# A nanobody against an NTF2 family protein

A phenylalanine anchored this site, sitting on a strand beside a loop arginine, with a stretch of helix nearby. The target was a nuclear transport factor 2 family protein from Alphaproteobacteria, possibly a single domain of it, and the binder was a nanobody.

Target: MSAAALEALQEAERAFNAAMVSNDPTRIACTTQDWVLVTPERGPIPAQAILSAIGSGVLSHDTMTKTTHHVHLLGNVATVTGRGQNTGMFRGEPISADEWITGRVTGGGAY

Starting nanobody: QVQLVESGGGLAKPGGSLRLSCVATGTIISSAIMGWYRQAPGKDRELVAEILLERYTRYADSVKGRFTISRDDAKNAVYLQMSDLKSEDTAVYYCNIEQFSDGLYPTDSDNYWGQGTRVTVSS

Modelled complex:
């Protein structure tokens, strides 16, 4: 994979993380349409469930980062695996995560 | 038509364990908040535990460390593992599904309830 392609994917992930901590589901949806988060501990997380919870105010994020470790390109789809950390609130209870995360990015977003 | 059917209630001794199950039909639970509530005689219904996805959980202070909520989206089911049971845990336990209204900025939600399953903890 070219250095330019890797940089574009990393920028897209930073934009997604920034959108997540904005807690605005319209901004999040604009960064990816086909996002599925999978962790070894928890399995797939549907984006629509997260968007609705954020938009209702039930769920919010204060910080979110991801260090990219592996990228796999298959046509117009990229899978990006890295170590992610986040903090936030669920119904007023503090939450945090520090975990291996694989995300999928489609041709509607950065390549 | 959304229906929730609880099972697994019964009689337990203090320090004992029970596992409650709730199966949903007429909807899928994957994007909803699933919860367990309880109502003791003469008291208001209170939150016991709730879960969003398999990831975000909240517990009443009185049950933290003793009860665990989990879900199995493939079976369209939610569970409550109750351990170290106490007499104050005696109640009818209700399964709940909370579904947000349409759109990216829901201002409302629909709540559906099961018929309940009775848990009695007595020496």
């Amino acid at each position: 994979m070219s250095a330019a392609a890797l940089e574009a994917l990393q920028e897209a992930e930073r934009a997604f993380n920034a959108a997540m901590v904005s807690n605005d589901p319209t901004r999040i949806a604009c960064t990816t349409q086909d996002w599925v988060l999978v962790t070894p501990e928890r399995g797939p997380i549907p984006a629509q469930a997260i968007l609705s919870a954020i938009g209702s105010g039930v769920l919010s994020h204060d910080t979110m980062t991801k260090t990219t470790h592996h990228v796999h390109l298959l046509g117009n789809v990229a899978t990006v695996t890295g170590r992610g950390q986040n903090t936030g609130m669920f119904r007023g209870e503090p939450i945090s995560a520090d975990e291996w995360i694989t995300g999928r990015v489609t041709g509607g977003g950065a390549y | 038509q959304v229906q929730l059917v609880e099972s697994g209630g019964g009689l337990a001794k203090p320090g004992g364990s029970l596992r409650l199950s709730c199966v949903a039909t007429g909807t899928i639970i994957s994007s909803a908040i699933m919860g367990w509530y309880r109502q003791a005689p003469g008291k208001d219904r209170e939150l016991v535990a709730e879960i969003l996805l398999e990831r975000y959980t909240r517990y009443a202070d009185s049950v933290k460390g003793r009860f665990t909520i989990s879900r199995d989206d493939a079976k369209n089911a939610v569970y409550l593992q109750m351990s170290d049971l106490k007499s104050e845990d005696t109640a009818v336990y209700y399964c709940n599904i909370e579904q947000f209204s349409d759109g990216l900025y829901p201002t409302d939600s629909d709540n559906y309830w099961g018929q309940g399953t009775r848990v009695t903890v007595s020496s």

Every structure and effect here came from computational prediction, and none was measured. Numbering runs sequentially along each chain, without an antibody scheme. Each mutant combined three swaps in the working design, the best so far, so no outcome can be pinned on one swap.

## CDR2 and the surface around target Phe90

All told, the mutant with Ser31 to Val, Glu50 to Arg and Arg58 to His was predicted to bind far more weakly. No reliable pose emerged. In CDR2, Glu50 had formed a salt bridge with target Arg91, so an arginine there probably turned attraction into repulsion. Arg58 had lain against target Phe90, Arg91 and Glu93.

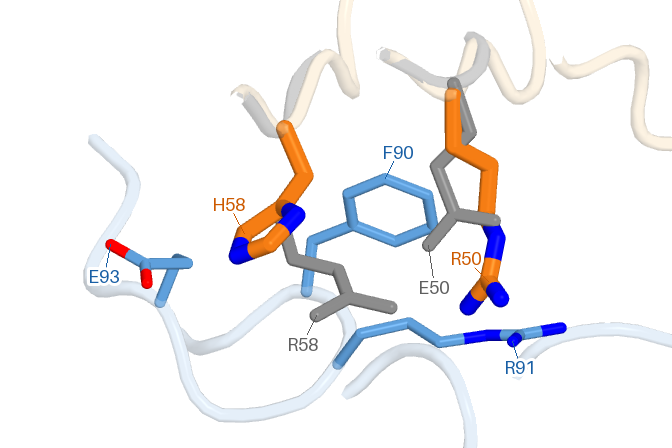
Glu50 to Arg and Arg58 to His on the earlier pose near target Phe90, Arg91 and Glu93, with old side chains gray, new ones orange and target residues blue. Each close-up shows one of several predicted models, with close polar atoms joined by dashes; the text goes by what most predictions agree on, which may be fewer bonds.

Leu52 to Ile, Leu53 to Gln and Leu104 to Met gave much weaker predicted binding than the working design. Leu52 had rested on target Phe90, and Leu53 on target Pro46 and Ile50. The new complex was too uncertain to read, but a polar amide seemed ill suited to that greasy patch.

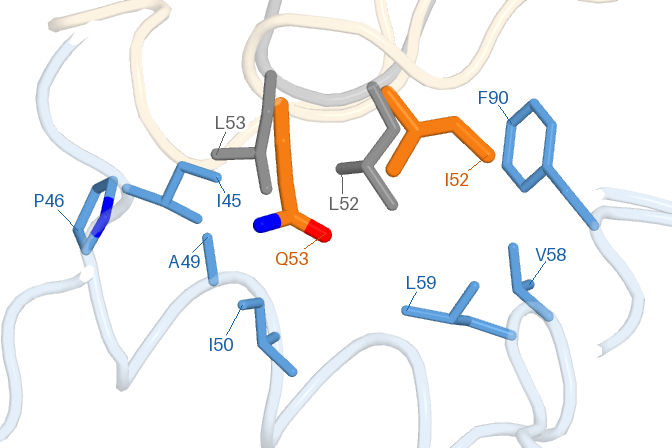
Leu53 to Gln and Leu52 to Ile on the earlier pose, near target Pro46, Ile50 and Phe90.

Modeled together, Leu52 to Gln, Tyr56 to Leu and Leu104 to Asn appeared to impair binding severely, leaving no dependable pose. The Tyr56 ring had covered target Leu59, Phe90 and Ile95, and CDR3's Leu104 had met target Pro25, Thr26 and Leu51. Each swap gave up hydrophobic surface, a plausible cause.

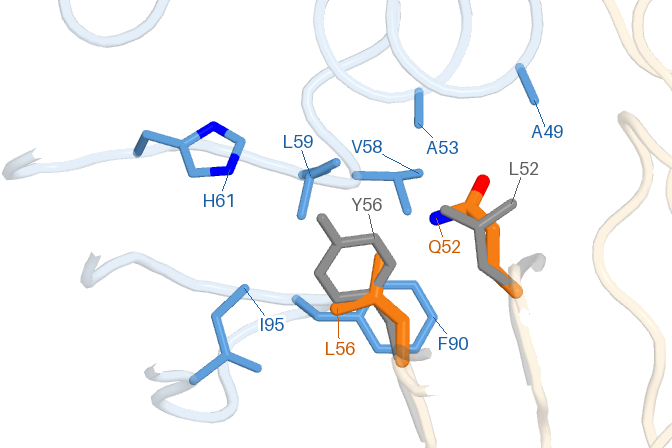
Tyr56 to Leu and Leu52 to Gln on the earlier pose, near target Leu59, Phe90 and Ile95.

The model suggested that Leu52 to Gly, Glu54 to Ser and Pro106 to Ser greatly hindered recognition, and it could not place the binder with confidence. Glycine removed the side chain that had leaned on target Phe90, and may have loosened CDR2. Glu54 had only grazed target Arg42.

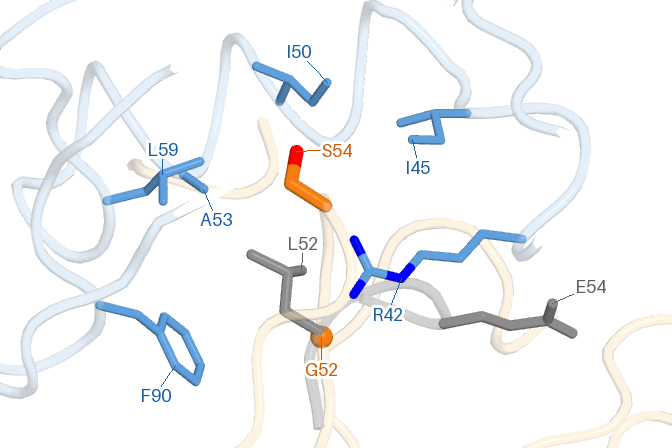
Glu54 to Ser and Leu52 to Gly on the earlier pose, near target Arg42 and Phe90.

## The helical face and the charged flanks

Overall, the Ser30 to Arg, Glu54 to Gly and Pro106 to Ser mutant was expected to bind far more weakly. Its placement was unresolved. CDR1's Ser30 had made no steady contact, but CDR3's Pro106 had sat against the target helix at Ser52, Gly55 and Ser56. Losing the proline may have cost both packing and loop stiffness.

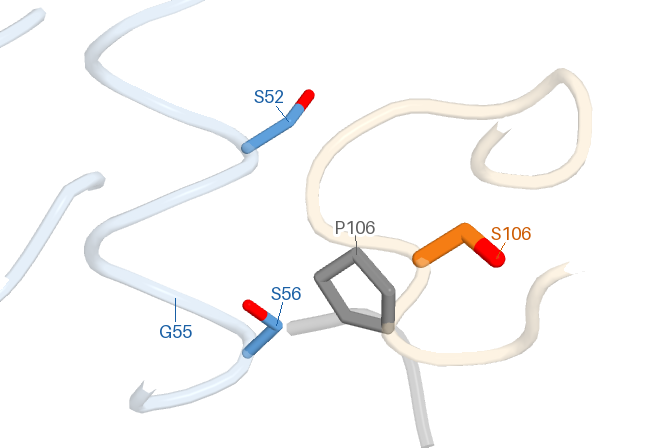
Pro106 to Ser on the earlier pose, near target Ser52, Gly55 and Ser56.

With Leu53 to Val, Tyr56 to Asp and Arg58 to His, computed binding fell well below the working design's. There was no trustworthy pose to inspect. Aspartate would have put a charge where the ring had met target Leu59, Phe90 and Ile95, and burying one there is probably costly.

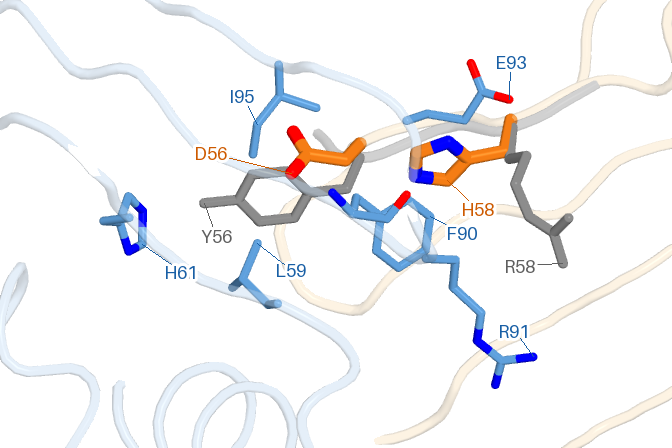
Arg58 to His and Tyr56 to Asp on the earlier pose, near target Leu59, Phe90, Glu93 and Ile95.

Ser30 to Tyr, Glu50 to Lys and Arg58 to Gly appeared in the model to damage binding badly, and no convincing complex formed. A positive residue again replaced an acidic partner of target Arg91, while glycine could offer none of Arg58's packing on target Phe90 and Glu93.

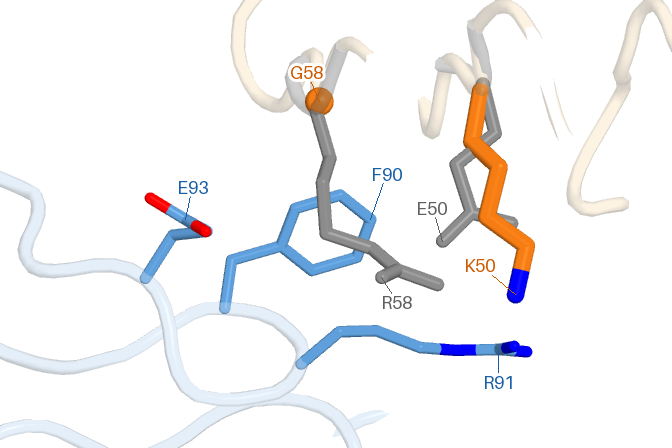
Arg58 to Gly and Glu50 to Lys on the earlier pose, near target Phe90, Arg91 and Glu93.

The prediction for Leu53 to Pro, Arg55 to Lys and Arg58 to His was much poorer recognition. Arg55 had formed a salt bridge with target Glu99, despite lying close to target Arg42. Lysine kept that charge, while proline might have distorted CDR2, but without a settled pose this remained conjecture.

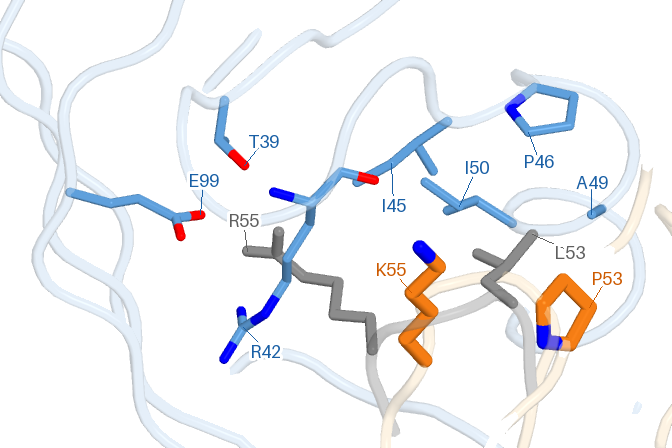
Leu53 to Pro and Arg55 to Lys on the earlier pose, near target Arg42, Ile50 and Glu99.

Taken together, Ser31 to Val, Leu53 to Arg and Glu54 to Ser made predicted binding far weaker, with no credible pose. CDR1's Ser31 had touched target Ala49. Arginine at binder position 53 brought a charge to a hydrophobic patch near target Arg42, plausibly a poor match on both grounds.

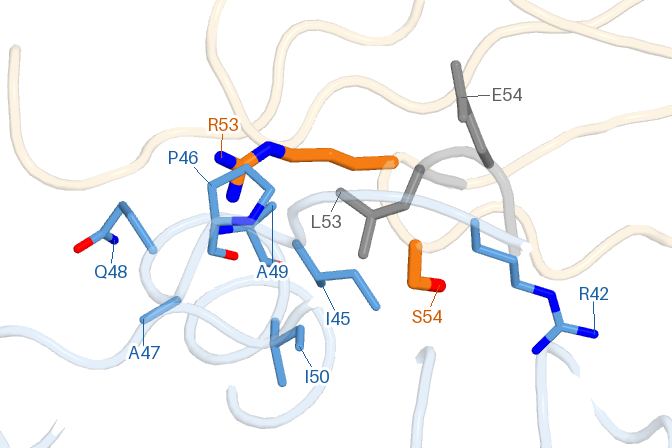
Leu53 to Arg and Glu54 to Ser on the earlier pose, near target Arg42, Pro46 and Ile50.

## CDR3 on the helices, CDR2 on the strands

The binder carrying Arg55 to Met, Tyr56 to Phe and Leu104 to Ile was predicted to bind more weakly than the working design. Phe56 kept the tyrosine's packing, but Met55 lost the salt bridge to target Glu99, and Ile104 lost touch with target Thr26. Framework Lys64 also lost its bridge to target Glu93. These losses apparently outweighed a new backbone hydrogen bond from binder Gly103 to target Ser52.

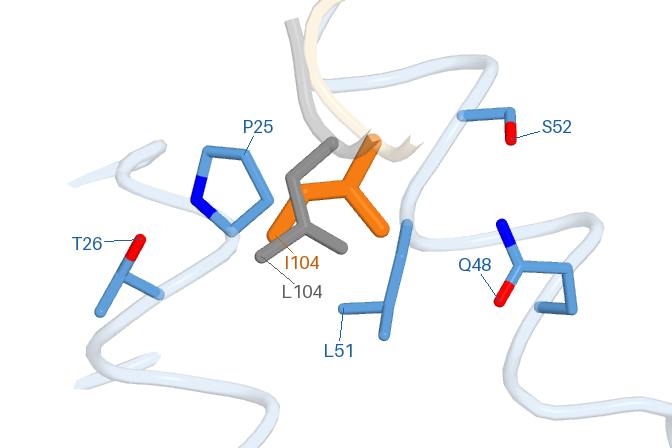
Leu104 to Ile, near target Pro25, Thr26 and Leu51.

In the model, Ser31 to Glu, Leu53 to Lys and Phe100 to Tyr seemed to impair binding heavily. The pose was indeterminate. CDR3's Phe100 had fitted against target Ser52, Ala53, Ser56 and Val58, where a hydroxyl might not have had room. Lys53 also put a charge where leucine had met target Ile50.

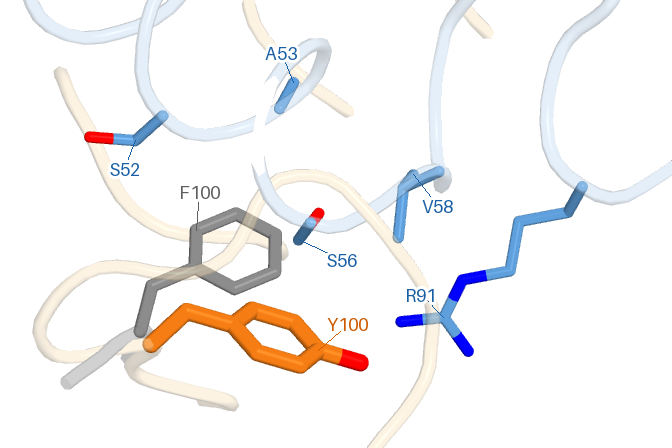
Phe100 to Tyr on the earlier pose, near target Ser52, Ala53, Ser56 and Val58.

The calculation suggested that Arg55 to Phe, Tyr56 to His and Leu104 to Met strongly hindered recognition, yielding no firm pose. Phe55 could not pair with target Glu99, and the smaller, more polar histidine probably covered target Leu59 and Ile95 less well.

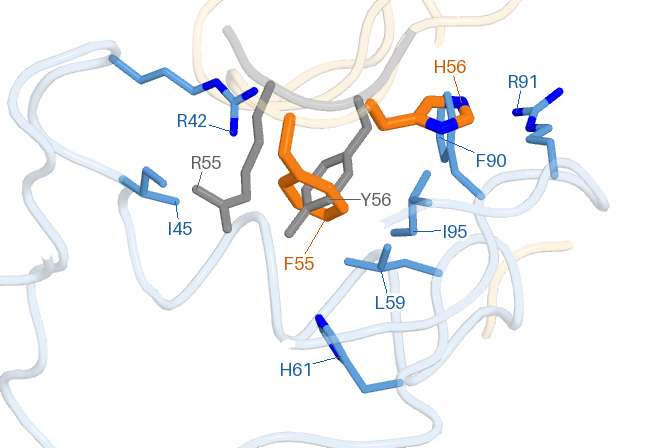
Arg55 to Phe and Tyr56 to His on the earlier pose, near target Arg42, Leu59, Phe90 and Ile95.

On balance, the Ser31 to Leu, Arg58 to Lys and Leu104 to Thr mutant was predicted to bind about as well as the working design. Leu31 added contact with target Pro46, and Lys58 hydrogen-bonded to the backbone of target Arg91. However, Thr104 made no steady contact, and binder Tyr105 lost hydrogen bonds to target Asp24 and Thr26. Gains and losses seemed to cancel, and the starting sequence remained the working design.

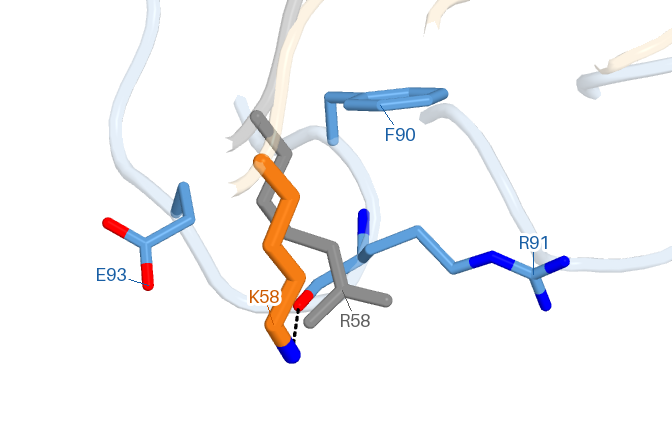
Arg58 to Lys, near target Phe90, Arg91 and Glu93.

## Around target Arg91 and Arg42

Ser31 to Tyr, Glu50 to Tyr and Glu54 to Asp produced a binder with far weaker predicted affinity and no reliable pose. Tyrosine could not reproduce Glu50's salt bridge to target Arg91, and its bulk may have crowded target Phe90.

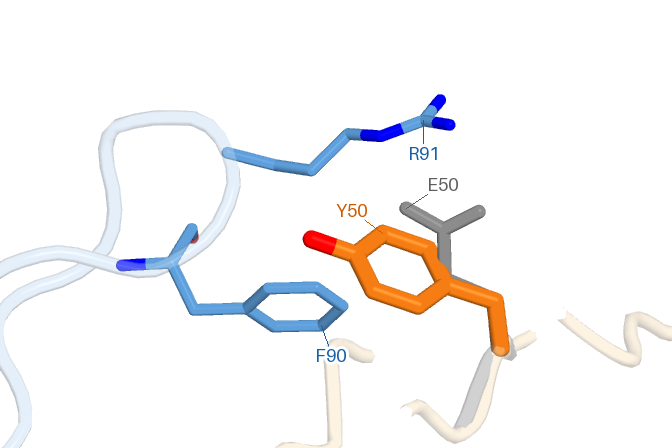
Glu50 to Tyr on the earlier pose, near target Phe90 and Arg91.

When Ile33 to Glu, Glu50 to Tyr and Arg55 to Met were modeled, binding appeared to suffer greatly. The binder found no consistent position. CDR1's Ile33 had only brushed target Val58 and Arg91, so the likelier cause was removing the salt-bridge partners of target Arg91 and Glu99 together.

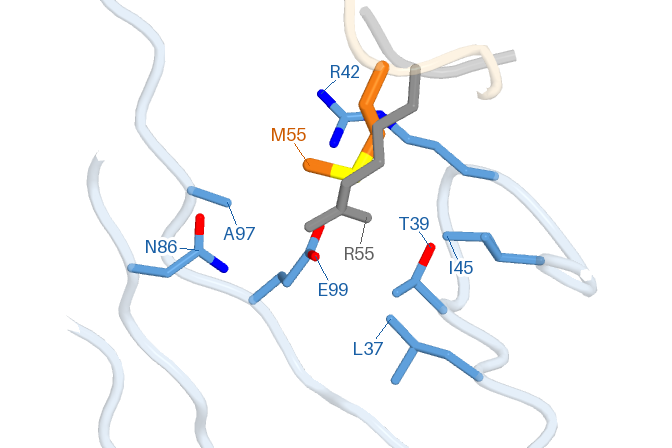
Arg55 to Met on the earlier pose, near target Arg42 and Glu99.

The model suggested that Ser30 to Asp, Leu53 to Phe and Thr57 to Tyr enhanced recognition. Asp30 turned an idle CDR1 position into a salt bridge with target Arg42. Phe53 left target Pro46 but spread across Ile45, Ala49, Ile50 and Ala53, a nonpolar surface suited to a broad ring. Tyr57 hardly met the target, while binder Ile33 now packed against target Val58, Phe90 and Arg91. Binder Glu50 and Phe100 each lost some packing, but this mutant became the working design.

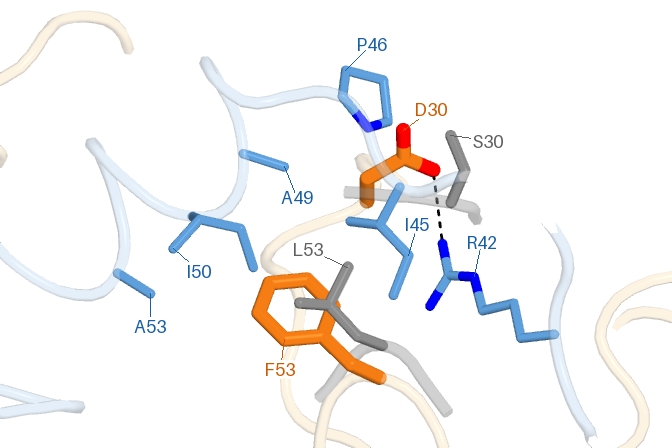
Leu53 to Phe and Ser30 to Asp, near target Arg42, Ile45, Ala49, Ile50 and Ala53.

## The hydrophobic patch around target Ile50

All told, the Phe53 to Ile, Tyr56 to Ser and Tyr105 to Trp mutant was predicted to bind far more weakly than the new working design. No pose could be trusted. Two rings had been stripped from the target's hydrophobic surface, and tryptophan lacked the hydroxyl that probably helped CDR3's Tyr105 bond to target Asp24 and Thr26.

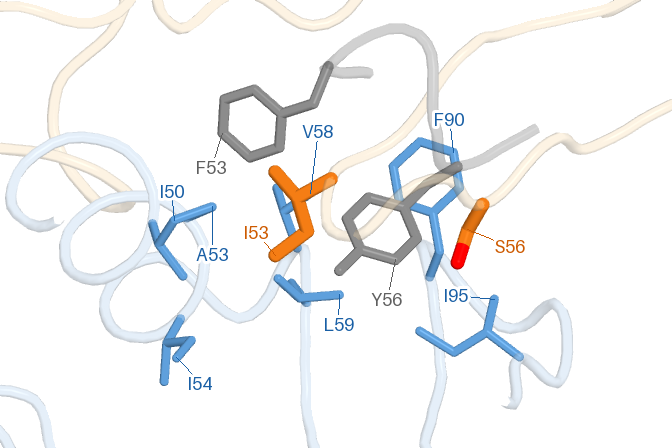
Phe53 to Ile and Tyr56 to Ser on the earlier pose, near target Ile50, Leu59, Phe90 and Ile95.

With Glu54 to Asp, Tyr56 to Trp and Arg58 to Lys, the binder was predicted to bind more strongly than the working design. Trp56 kept target Leu59, Phe90 and Ile95 and also reached Leu37 and Ile50, presumably burying more hydrophobic surface. Glu54 had by then formed a salt bridge with target Arg42; the shorter Asp54 traded it for hydrogen bonds to target Thr39 and the backbone of Glu41 and Arg42. Lys58 preserved the arginine's packing and backbone bond, perhaps with less repulsion from target Arg91. Binder Phe53 shifted from target Ala49 and Ile50 toward Arg42. All three swaps were kept.

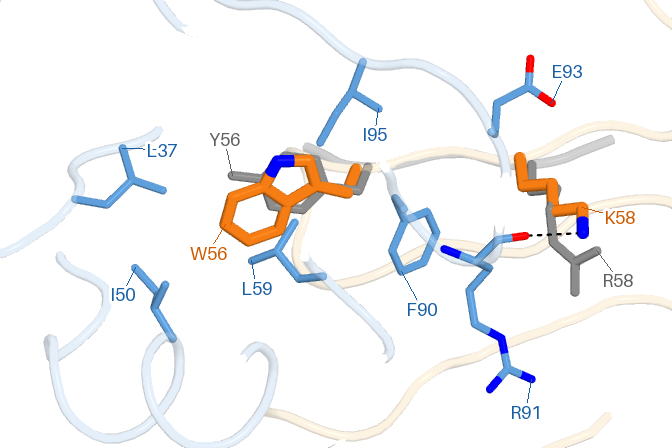
Tyr56 to Trp and Arg58 to Lys, near target Leu37, Ile50, Leu59, Phe90, Arg91 and Ile95.

## What the target wants

The best design carried Asp30, Phe53, Asp54, Trp56, Tyr57 and Lys58. It had a confidently modeled interface and was predicted to bind far more strongly than the start.

Final nanobody: QVQLVESGGGLAKPGGSLRLSCVATGTIIDSAIMGWYRQAPGKDRELVAEILFDRWYKYADSVKGRFTISRDDAKNAVYLQMSDLKSEDTAVYYCNIEQFSDGLYPTDSDNYWGQGTRVTVSS

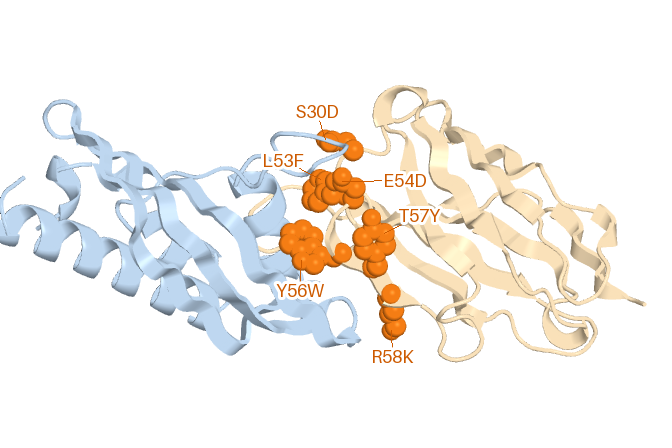
The whole final complex, with the target pale blue, the binder pale orange and side chains that differ from the start as orange spheres.

The predictions favored a hydrophobic center in CDR2: Leu52 against target Phe90, an aromatic ring at binder position 53 over target Ile45, and a large ring at 56 spanning target Leu37, Ile50, Leu59, Phe90 and Ile95.

Around that center they favored complementary charges. Binder Glu50 and Glu98 paired with target Arg91, binder Asp30 and Asp73 with target Arg42, binder Arg55 with target Glu99, and binder Lys64 with target Glu93. A short acid at binder position 54 and a long basic side chain at 58 bonded to the target's loop backbone. In CDR3, Phe100, Leu104 and Pro106 packed along the helices, with Tyr105 supplying hydrogen bonds.

Although no swap was tested alone, the predictions argued against replacing the binder's Glu50, Leu52, Arg55 or Pro106, and against small, polar or charged side chains at its positions 53 and 56.